Design review of a nanobody against a halobacterial sugar metabolism cluster protein

The target was a sugar metabolism cluster protein from Halobacteria, or possibly one domain of it: MGSTVIYEDEDTFDDGSRYEMIATGVPKSDDYPEGVKYRFQYMAEDGRTLLRFDNFPDHPNVDRHHYHTPDGVYDDIEYTGLKAHIQEFHTEMDDRRKR

The starting nanobody was: QVQLVESGGGLVQAGGSLRLSCAASGRLKGGHAFGWYRQAPGKQRELVAAITSRGRTNYGDFVKGRFTISRGNAKNTVYLQMNSLSVEDTAVYYCAALFVFLLGGNFVVDDDDDYWGQGTQVTVSS

Modelled complex:
């Protein structure tokens, strides 16, 4: 059994910024020990990334679960389960939109 | 805090149609689907239809193509068009903001649903 989409969400705000969120169930592996691969992204109208949570293995200097801002890539984030992580992304996005 | 408000319920003759509406008062945290559940007396609440922000839909097996869920122009509004109603469709219909995961082409509702409306009665007379 390969991979399958297990969560998706998107919306566009009045200022033209938007988010796209997807999570895929994948076989458990060293790269994906929880069996989930995800990418949650909040973007400016012009497509510039303002916040992204992902667990892609292509950043060897940060932990598996990490986030991106315009200033860099950071791993002071904890994965405690997919639903909680989805909710945390929304909270952090909303906080940034209120700044 | 998000409030869900249903409208459009009422009495309708068998074979008739009814359109339910639901509006949410704010933005949902957690990336949800909007959906409709129904509960007839003595029965468990059951999924009627749900729709995600990307437009993916899921319907209960009993719907059999008779009902259609859609989103309104505002992202926080959903509709349920119910056609070919029968007396077995009599129930209280609840709008819900559903935290769902996908399983193939269908939805699996997480136990911790965030928001429910108070319900609107649909009564189908023979």
């Amino acid at each position: 059994m390969g991979s399958t989409v297990i969560y998706e969400d998107e919306d566009t705000f009045d200022d033209g910024s938007r988010y796209e969120m997807i999570a895929t169930g994948v076989p458990k592996s060293d790269d994906y020990p929880e069996g989930v691969k995800y990418r949650f992204q909040y973007m400016a109208e012009d497509g510039r990334t303002l916040l992204r949570f992902d667990n892609f293995p292509d950043h060897p200097n940060v932990d598996r679960h990490h986030y991106h801002t315009p200033d860099g890539v950071y791993d002071d984030i904890e994965y405690t389960g997919l639903k909680a992580h989805i909710q945390e992304f929304h909270t952090e996005m909303d906080d940034r939109r209120k700044r | 805090q998000v409030q869900l408000v249903e409208s459009g319920g009422g009495l309708v003759q068998a074979g008739g149609s009814l359109r339910l509406s639901c509006a949410a008062s704010g933005r949902l945290k957690g990336g949800h689907a909007f959906g409709w559940y129904r509960q007839a007396p003595g029965k468990q609440r059951e999924l009627v239809a749900a729709i995600t922000s990307r437009g993916r839909t899921n319907y209960g097996d009993f719907v059999k193509g008779r009902f259609t869920i859609s989103r309104g122009n505002a992202k926080n509004t959903v509709y349920l068009q119910m056609n070919s109603l029968s007396v077995e469709d009599t129930a209280v219909y609840y709008c819900a903001a559903l935290f769902v995961f996908l399983l193939g082409g269908n939805f699996v509702v997480d136990d911790d649903d965030d928001y429910w409306g108070q319900g609107t009665q649909v009564t189908v007379s023979s």

All structures were computed, and each verdict on binding came from a prediction about the interface, not a measurement.

The first step made the change Phe101Tyr in the binder's CDR3 (numbering is sequential along each chain), and computed binding went down from the starting design. The phenylalanine had rested against the target's Tyr7, Leu82 and Lys83, whereas the variant could not be placed reliably. Tyrosine adds only a hydroxyl, so this largely nonpolar spot may have lacked the room or a hydrogen-bond partner for it.

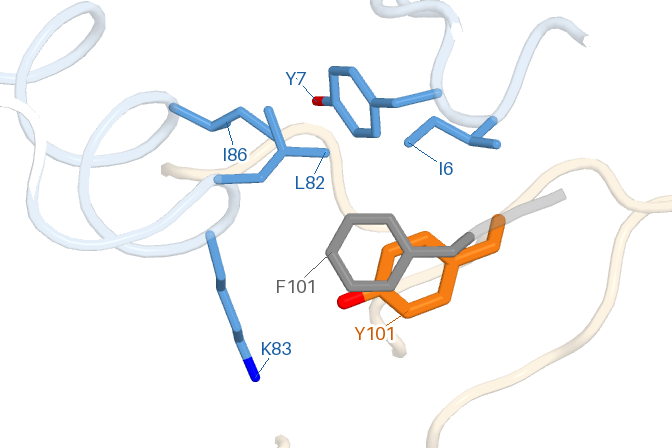
Phe101Tyr beside target Tyr7, Leu82 and Lys83, with the old side chain in gray, the new one in orange and target residues in blue. Only one of the repeated predictions is pictured each time, with dashes for its possible hydrogen bonds; the discussion ignores those that don't recur across predictions.

The second step combined Lys29Ser, Gly31Gln, Arg54Asn and Asp110Tyr, and the result was expected to be a weaker binder. The binder's Arg54 and Asp110 had formed salt bridges with target Glu10 and Lys83, respectively. Its Lys29 had met target His90 and Thr91, and its Gly31 backbone had bonded to target Tyr7. No dependable pose emerged, and the loss could not be assigned to one change.

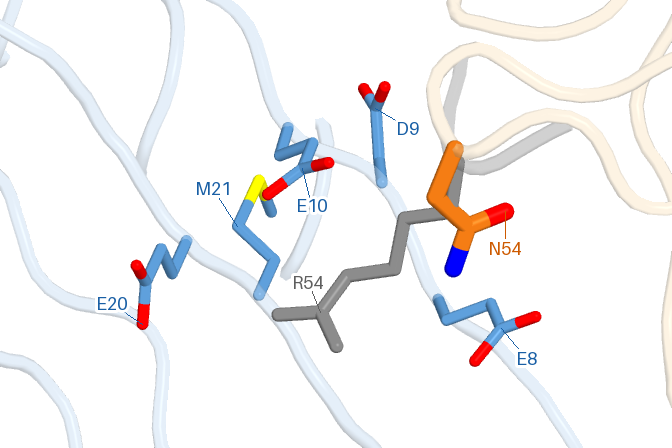
Arg54Asn near target Glu8, Asp9 and Glu10, with the variant laid onto the earlier pose.

With Leu102Phe in CDR3, computed binding went down. The leucine had lain along the target strand from Val5 to Glu8, with a hydrogen bond between its backbone and that of target Ile6. The variant's placement was uncertain, but a rigid, bulkier ring might have kept the two backbones from pairing.

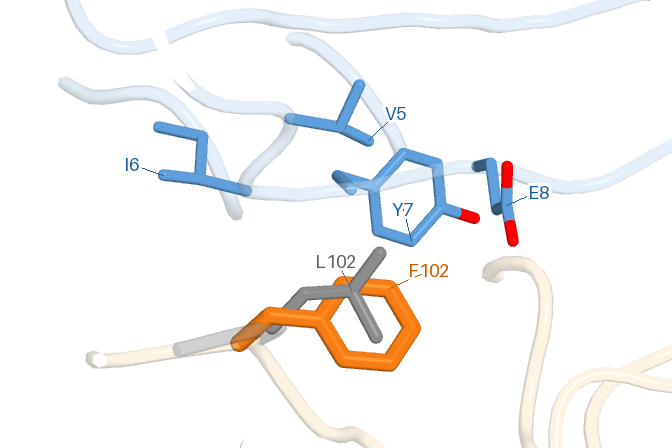
Leu102Phe beside target Val5, Ile6, Tyr7 and Glu8.

Gly31Ala, in CDR1, was expected to make a weaker binder. The glycine's backbone had hydrogen-bonded to target Tyr7, and the alanine variant gave no trustworthy contacts to compare. Glycine permits close approaches and backbone angles that other residues resist, so even a methyl group may have been too much here.

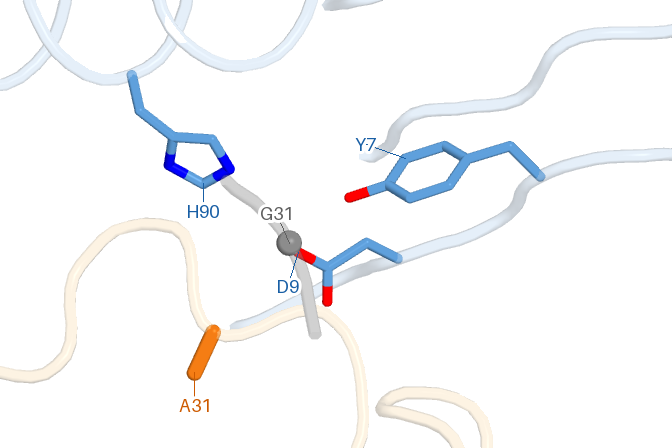
Gly31Ala near target Tyr7, Asp9 and His90, with the variant laid onto the earlier pose.

Next came Arg54Gly in CDR2, and computed binding went down. Removing the side chain took away the means of packing against target Glu8 and Glu10 and of pairing with the charge on Glu10. The model settled on no clear pose, so lost contact and a more flexible loop were both plausible causes.

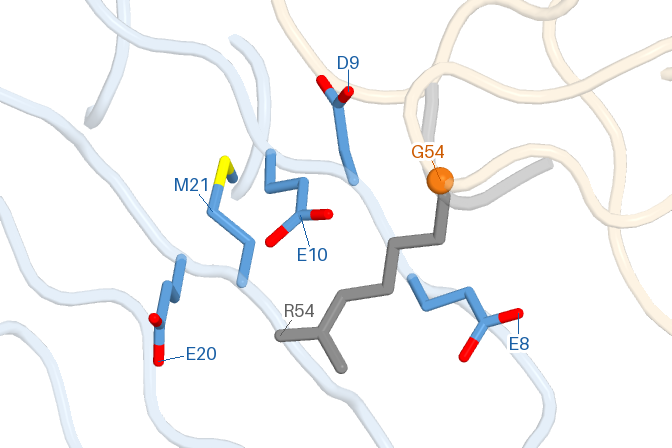
Arg54Gly near target Glu8, Asp9 and Glu10, with the variant laid onto the earlier pose.

The Gly30Ser variant was expected to be a weaker binder. This CDR1 glycine had only grazed target Tyr7, Ile86 and His90, and the serine could not be located with confidence. Such light contacts did not explain the result, although the loop may have needed glycine to keep its shape.

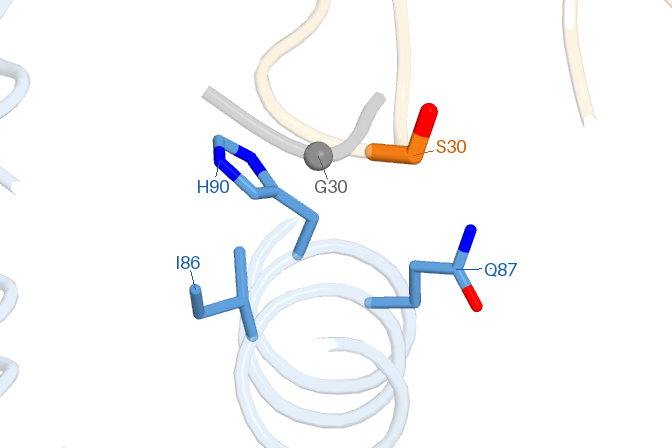
Gly30Ser beside target Ile86, Gln87 and His90.

The seventh step made Gly30Tyr, Thr52Arg, Ser53Tyr and Arg54Tyr together, and computed binding went down. The binder's Ser53 had hydrogen-bonded to target Asp9 and its Arg54 had paired with target Glu10, while its Gly30 and Thr52 had made little or no contact. The variant had no reliable pose. Several large side chains might have crowded the interface, but their effects could not be separated.

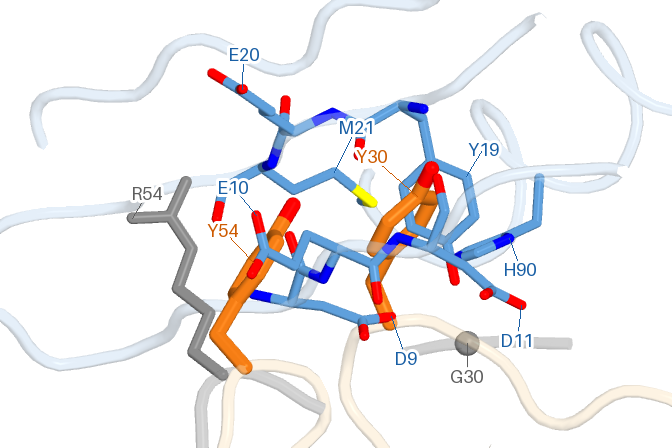
Arg54Tyr and Gly30Tyr with target Asp9, Glu10, Asp11 and His90, the variant laid onto the earlier pose.

Gly30Phe, Gly31Met, Arg54His and Leu102Met together were expected to give a weaker binder, leaving the starting design as the running best. The set altered both of these CDR1 glycines, the arginine paired with target Glu10 and the leucine beside target Ile6. With all three loops changed and the complex poorly defined, it said little about any single position.

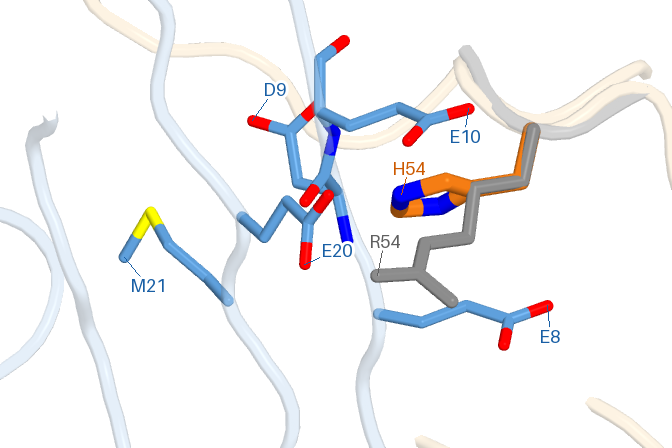
Arg54His near target Glu8, Asp9 and Glu10, with the variant laid onto the earlier pose.

With Arg54Val, computed binding went up, and the variant became the running best. Valine gave up the salt bridge to target Glu10 but packed against Glu8, Asp9 and Glu10 of that strand. Elsewhere, the binder's Asp113 gained a hydrogen bond to target Gln87. A compact, branched side chain may have fitted this surface better than a long, mobile arginine, while supplying packing that glycine could not. Even acidic residues offer carbon atoms to lean on.

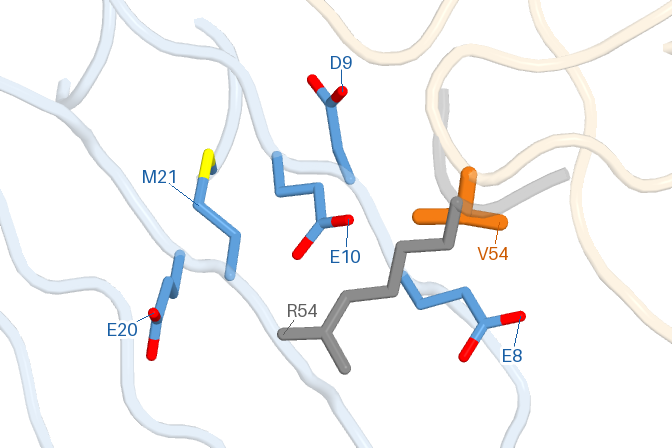
Arg54Val beside target Glu8, Asp9 and Glu10.

The tenth step added Phe101Leu, Gly104Asp, Asn106Glu and Val109Ile, all in CDR3, and the result was expected to be a stronger binder. All four were carried forward. Leu101 kept the contact with target Tyr7 but lost those with Leu82 and Lys83, and the other three positions had no steady contact before or after. The binder's Lys29 and Gly30 also lost contacts with target His90, as did its Leu102 with target Glu8. The contacts therefore did not explain the gain, and no single change could be credited.

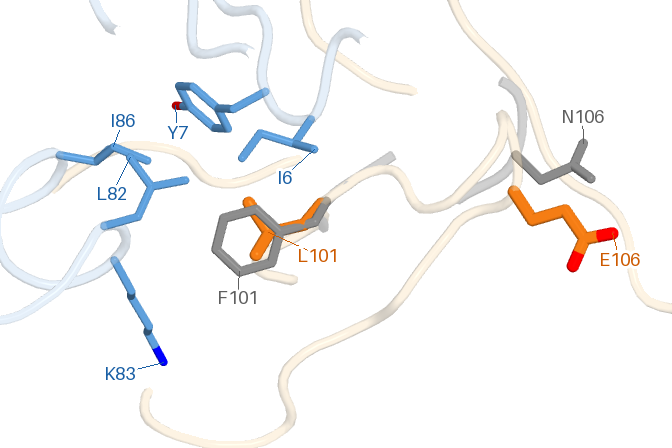
Phe101Leu and Asn106Glu, with target Tyr7, Leu82 and Lys83.

Asp112Glu in CDR3 left computed binding about the same and was not kept. The aspartate's backbone had hydrogen-bonded to target Lys83, whereas the glutamate only brushed that residue. The bond may have been worth little, or the retained negative charge may have been enough near the lysine.

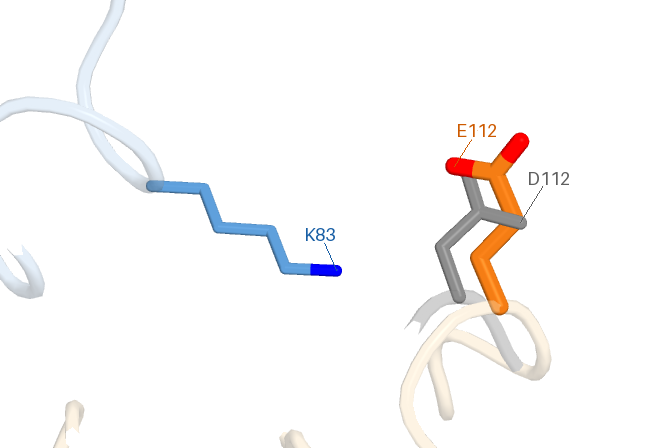
Asp112Glu beside target Lys83.

After His32Lys in CDR1, computed binding went up, and the change joined the running best. The histidine had made no lasting contact, and the lysine only just reached target Gln87. Elsewhere, the binder's Arg27 gained packing against target Phe13, and the hydrogen bond from its Asp113 to target Gln87, first seen with Arg54Val, appeared again. The benefit may have been indirect, through the seating of the loops or a general attraction to the acidic target.

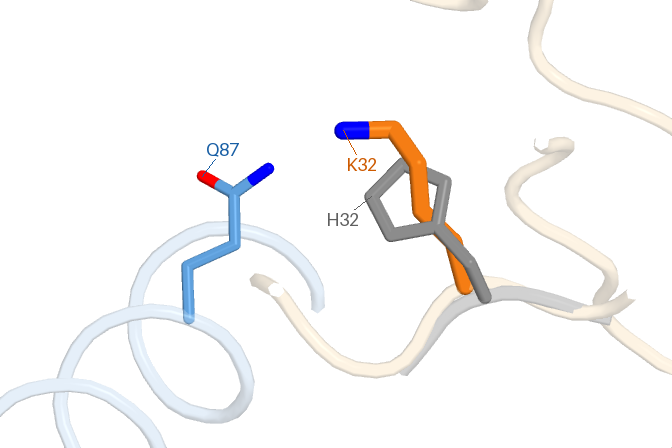
His32Lys beside target Gln87.

Val54Arg restored the original CDR2 residue and was expected to make a far weaker binder. The valine had packed along target Glu8, Asp9 and Glu10, and with arginine the binder could no longer be placed with confidence. This agreed with the earlier exchange in the other direction, suggesting that fit mattered more here than opposite charge.

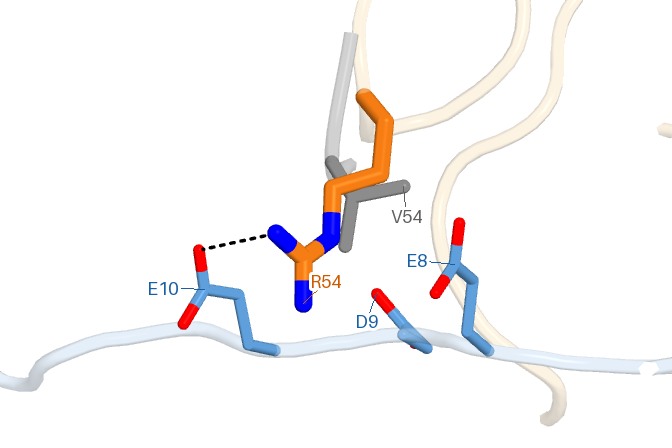
Val54Arg beside target Glu8, Asp9 and Glu10.

Ser53Tyr, also in CDR2, sent computed binding sharply down. The serine had hydrogen-bonded to target Asp9 and to the backbone of Glu10. Tyrosine lay against Asp9 but made neither bond, and the binder's Leu102 lost its packing with target Val5. Both side chains carry a hydroxyl, but the ring probably held it too far out to serve the same partners.

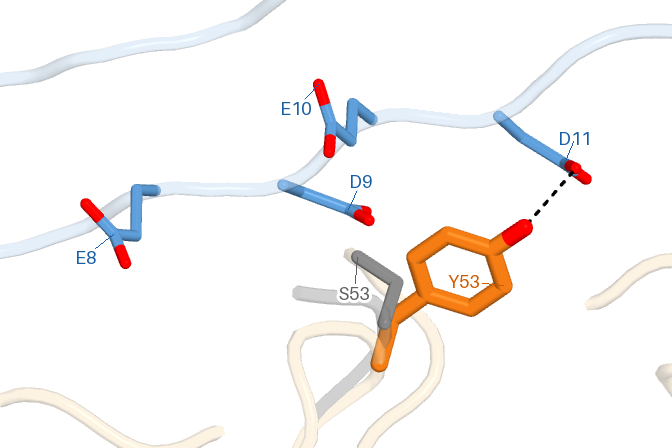
Ser53Tyr beside target Glu8, Asp9, Glu10 and Asp11.

The Arg27Gln variant was expected to be a much weaker binder. This CDR1 arginine had packed against target Phe13, hydrogen-bonded to His90 and formed a salt bridge with Asp94. Glutamine managed only a hydrogen bond to Asp94, and a new salt bridge from the binder's Lys32 to target Asp11 did not compensate. Arginine's reach and charge seemed to let it engage the target's strand and helix at once.

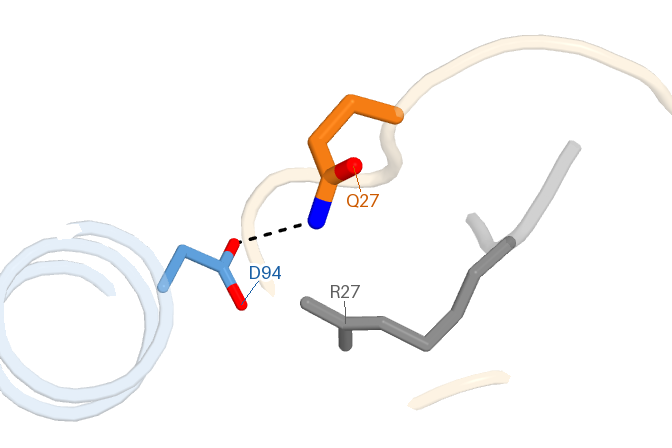
Arg27Gln near target Asp94, with the old binder laid onto the new pose.

With Leu102Asp, computed binding went down steeply. The leucine had packed against target Val5 and Ile6 and paired with the Ile6 backbone, while aspartate held no steady contact. The pose shifted, the binder's Arg27 left target Phe13, and its Ser53 lost the bonds to target Asp9 and Glu10. A carboxylate is costly to bury against nonpolar side chains, which probably released an anchor for the wider interface.

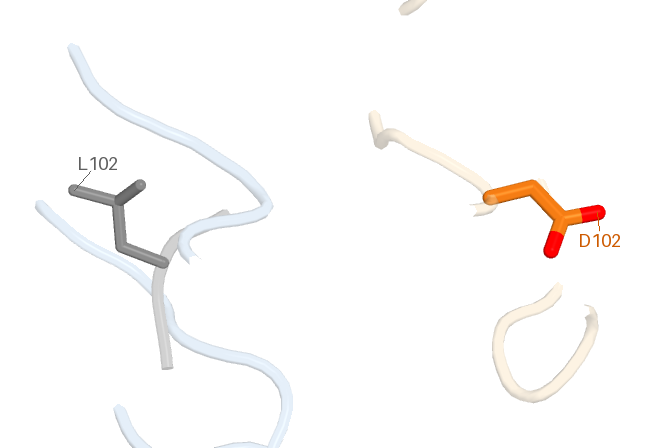
Leu102Asp, with the old binder laid onto the new pose and no target residue close enough to draw.

Leu101Val was expected to give a far weaker binder. Leucine had packed against target Tyr7, whereas valine only skimmed Ile6, Tyr7 and Leu82. Valine is also nonpolar, but it is one carbon shorter and branches nearer the backbone, so it probably lacked the reach to settle on the tyrosine.

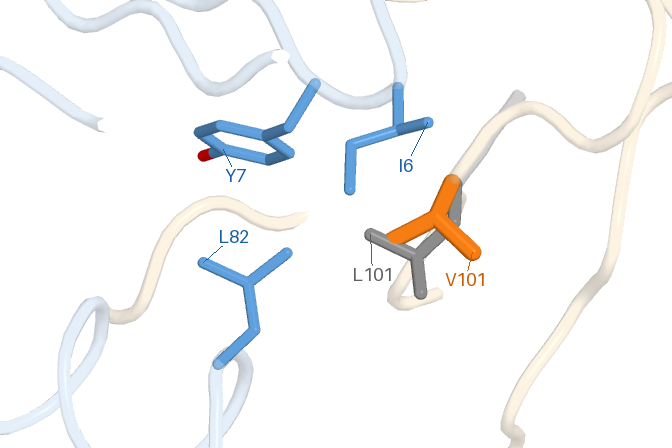
Leu101Val beside target Ile6, Tyr7 and Leu82.

The next step combined Val54Arg, Leu101Phe, Leu103Ser and Glu106Asn, and computed binding went down by a wide margin. The binder's Arg54 formed salt bridges with target Glu8 and Glu10, and its Phe101 reached beyond target Tyr7 to Leu82, Lys83 and Ile86. Binder positions 103 and 106 still made no steady contact, while CDR1 gained contacts with target His90 and Asp11. However, the binder's Gly31 lost its hydrogen bond to target Tyr7, and its Ser53 lost those to target Asp9 and Glu10. These bonds may have outweighed the additions. Val54Arg had been very costly alone, but its share here was not isolated.

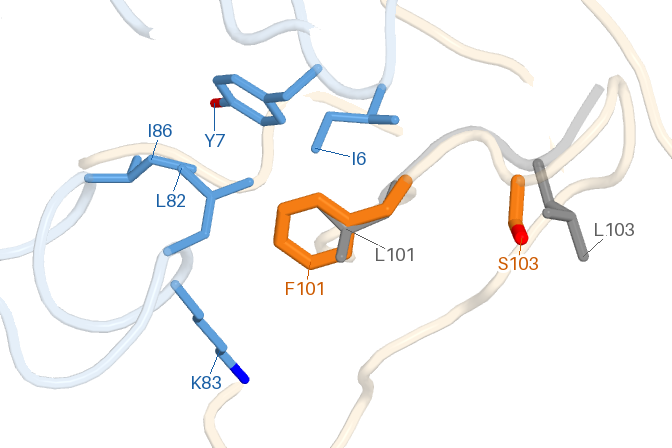
Leu101Phe and Leu103Ser, with target Tyr7, Leu82, Lys83 and Ile86.

The Leu102Ala variant was expected to be a weaker binder. Alanine made only glancing contact with target Ile6, without leucine's packing or backbone bond, and the pose moved. The binder's Lys29, Ser53 and Val54 found new contacts with target His90, Glu8 and Ile6, respectively, but Arg27 left target Phe13 and Ser53 lost its earlier hydrogen bonds. As with aspartate, the backbone pairing appeared to depend on a well-fitting side chain.

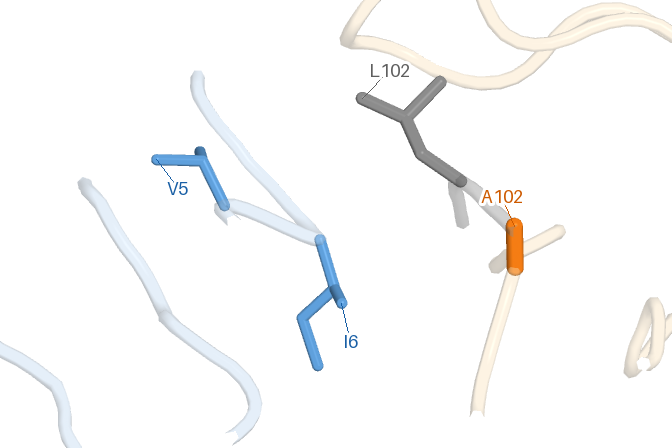
Leu102Ala beside target Val5 and Ile6.

The overall best design came from the twelfth step and carried His32Lys, Arg54Val, Phe101Leu, Gly104Asp, Asn106Glu and Val109Ile. It was expected to be a far stronger binder than the start, although its interface was predicted with only moderate confidence.

Its sequence was: QVQLVESGGGLVQAGGSLRLSCAASGRLKGGKAFGWYRQAPGKQRELVAAITSVGRTNYGDFVKGRFTISRGNAKNTVYLQMNSLSVEDTAVYYCAALFVLLLDGEFVIDDDDDYWGQGTQVTVSS

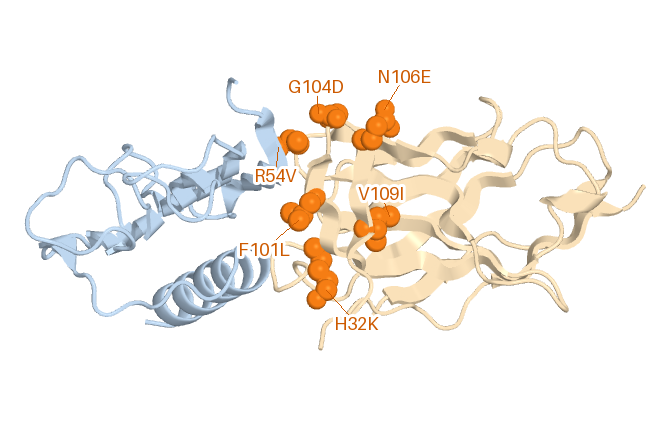
The whole final complex, with the target in pale blue, the binder in pale orange and side chains that differ from the start as orange spheres.

The predictions favored a binder that fitted closely along the target strand from Val5 to Phe13 while also holding the neighboring helix. Along the strand, they favored leucine at binder position 102 for packing and backbone pairing, a small hydrogen-bonding serine at 53, and a compact valine at 54 despite the acidic surroundings. Binder position 101 suited a nonpolar side chain long enough to reach target Tyr7, though leucine's advantage over phenylalanine was never isolated. In CDR1, they favored arginine at 27 to span target Phe13, His90 and Asp94, glycines at 30 and 31, and lysine at 32.

Other modelled contacts were never tested singly. The binder's Phe99 lay against target Tyr7, Lys83 and Ile86, and its Asp110 and Asp113 paired with target Lys83. Its Lys29, Arg56 and framework Lys75 paired with target Asp94, Glu8 and Asp11, respectively.

On the binder, the predictions weighed most heavily against glutamine at 27, tyrosine at 53, a return to arginine at 54, valine at 101 and aspartate at 102. They also disfavored side chains at 30 or 31, glycine at 54, tyrosine at 101, and either phenylalanine or alanine at 102.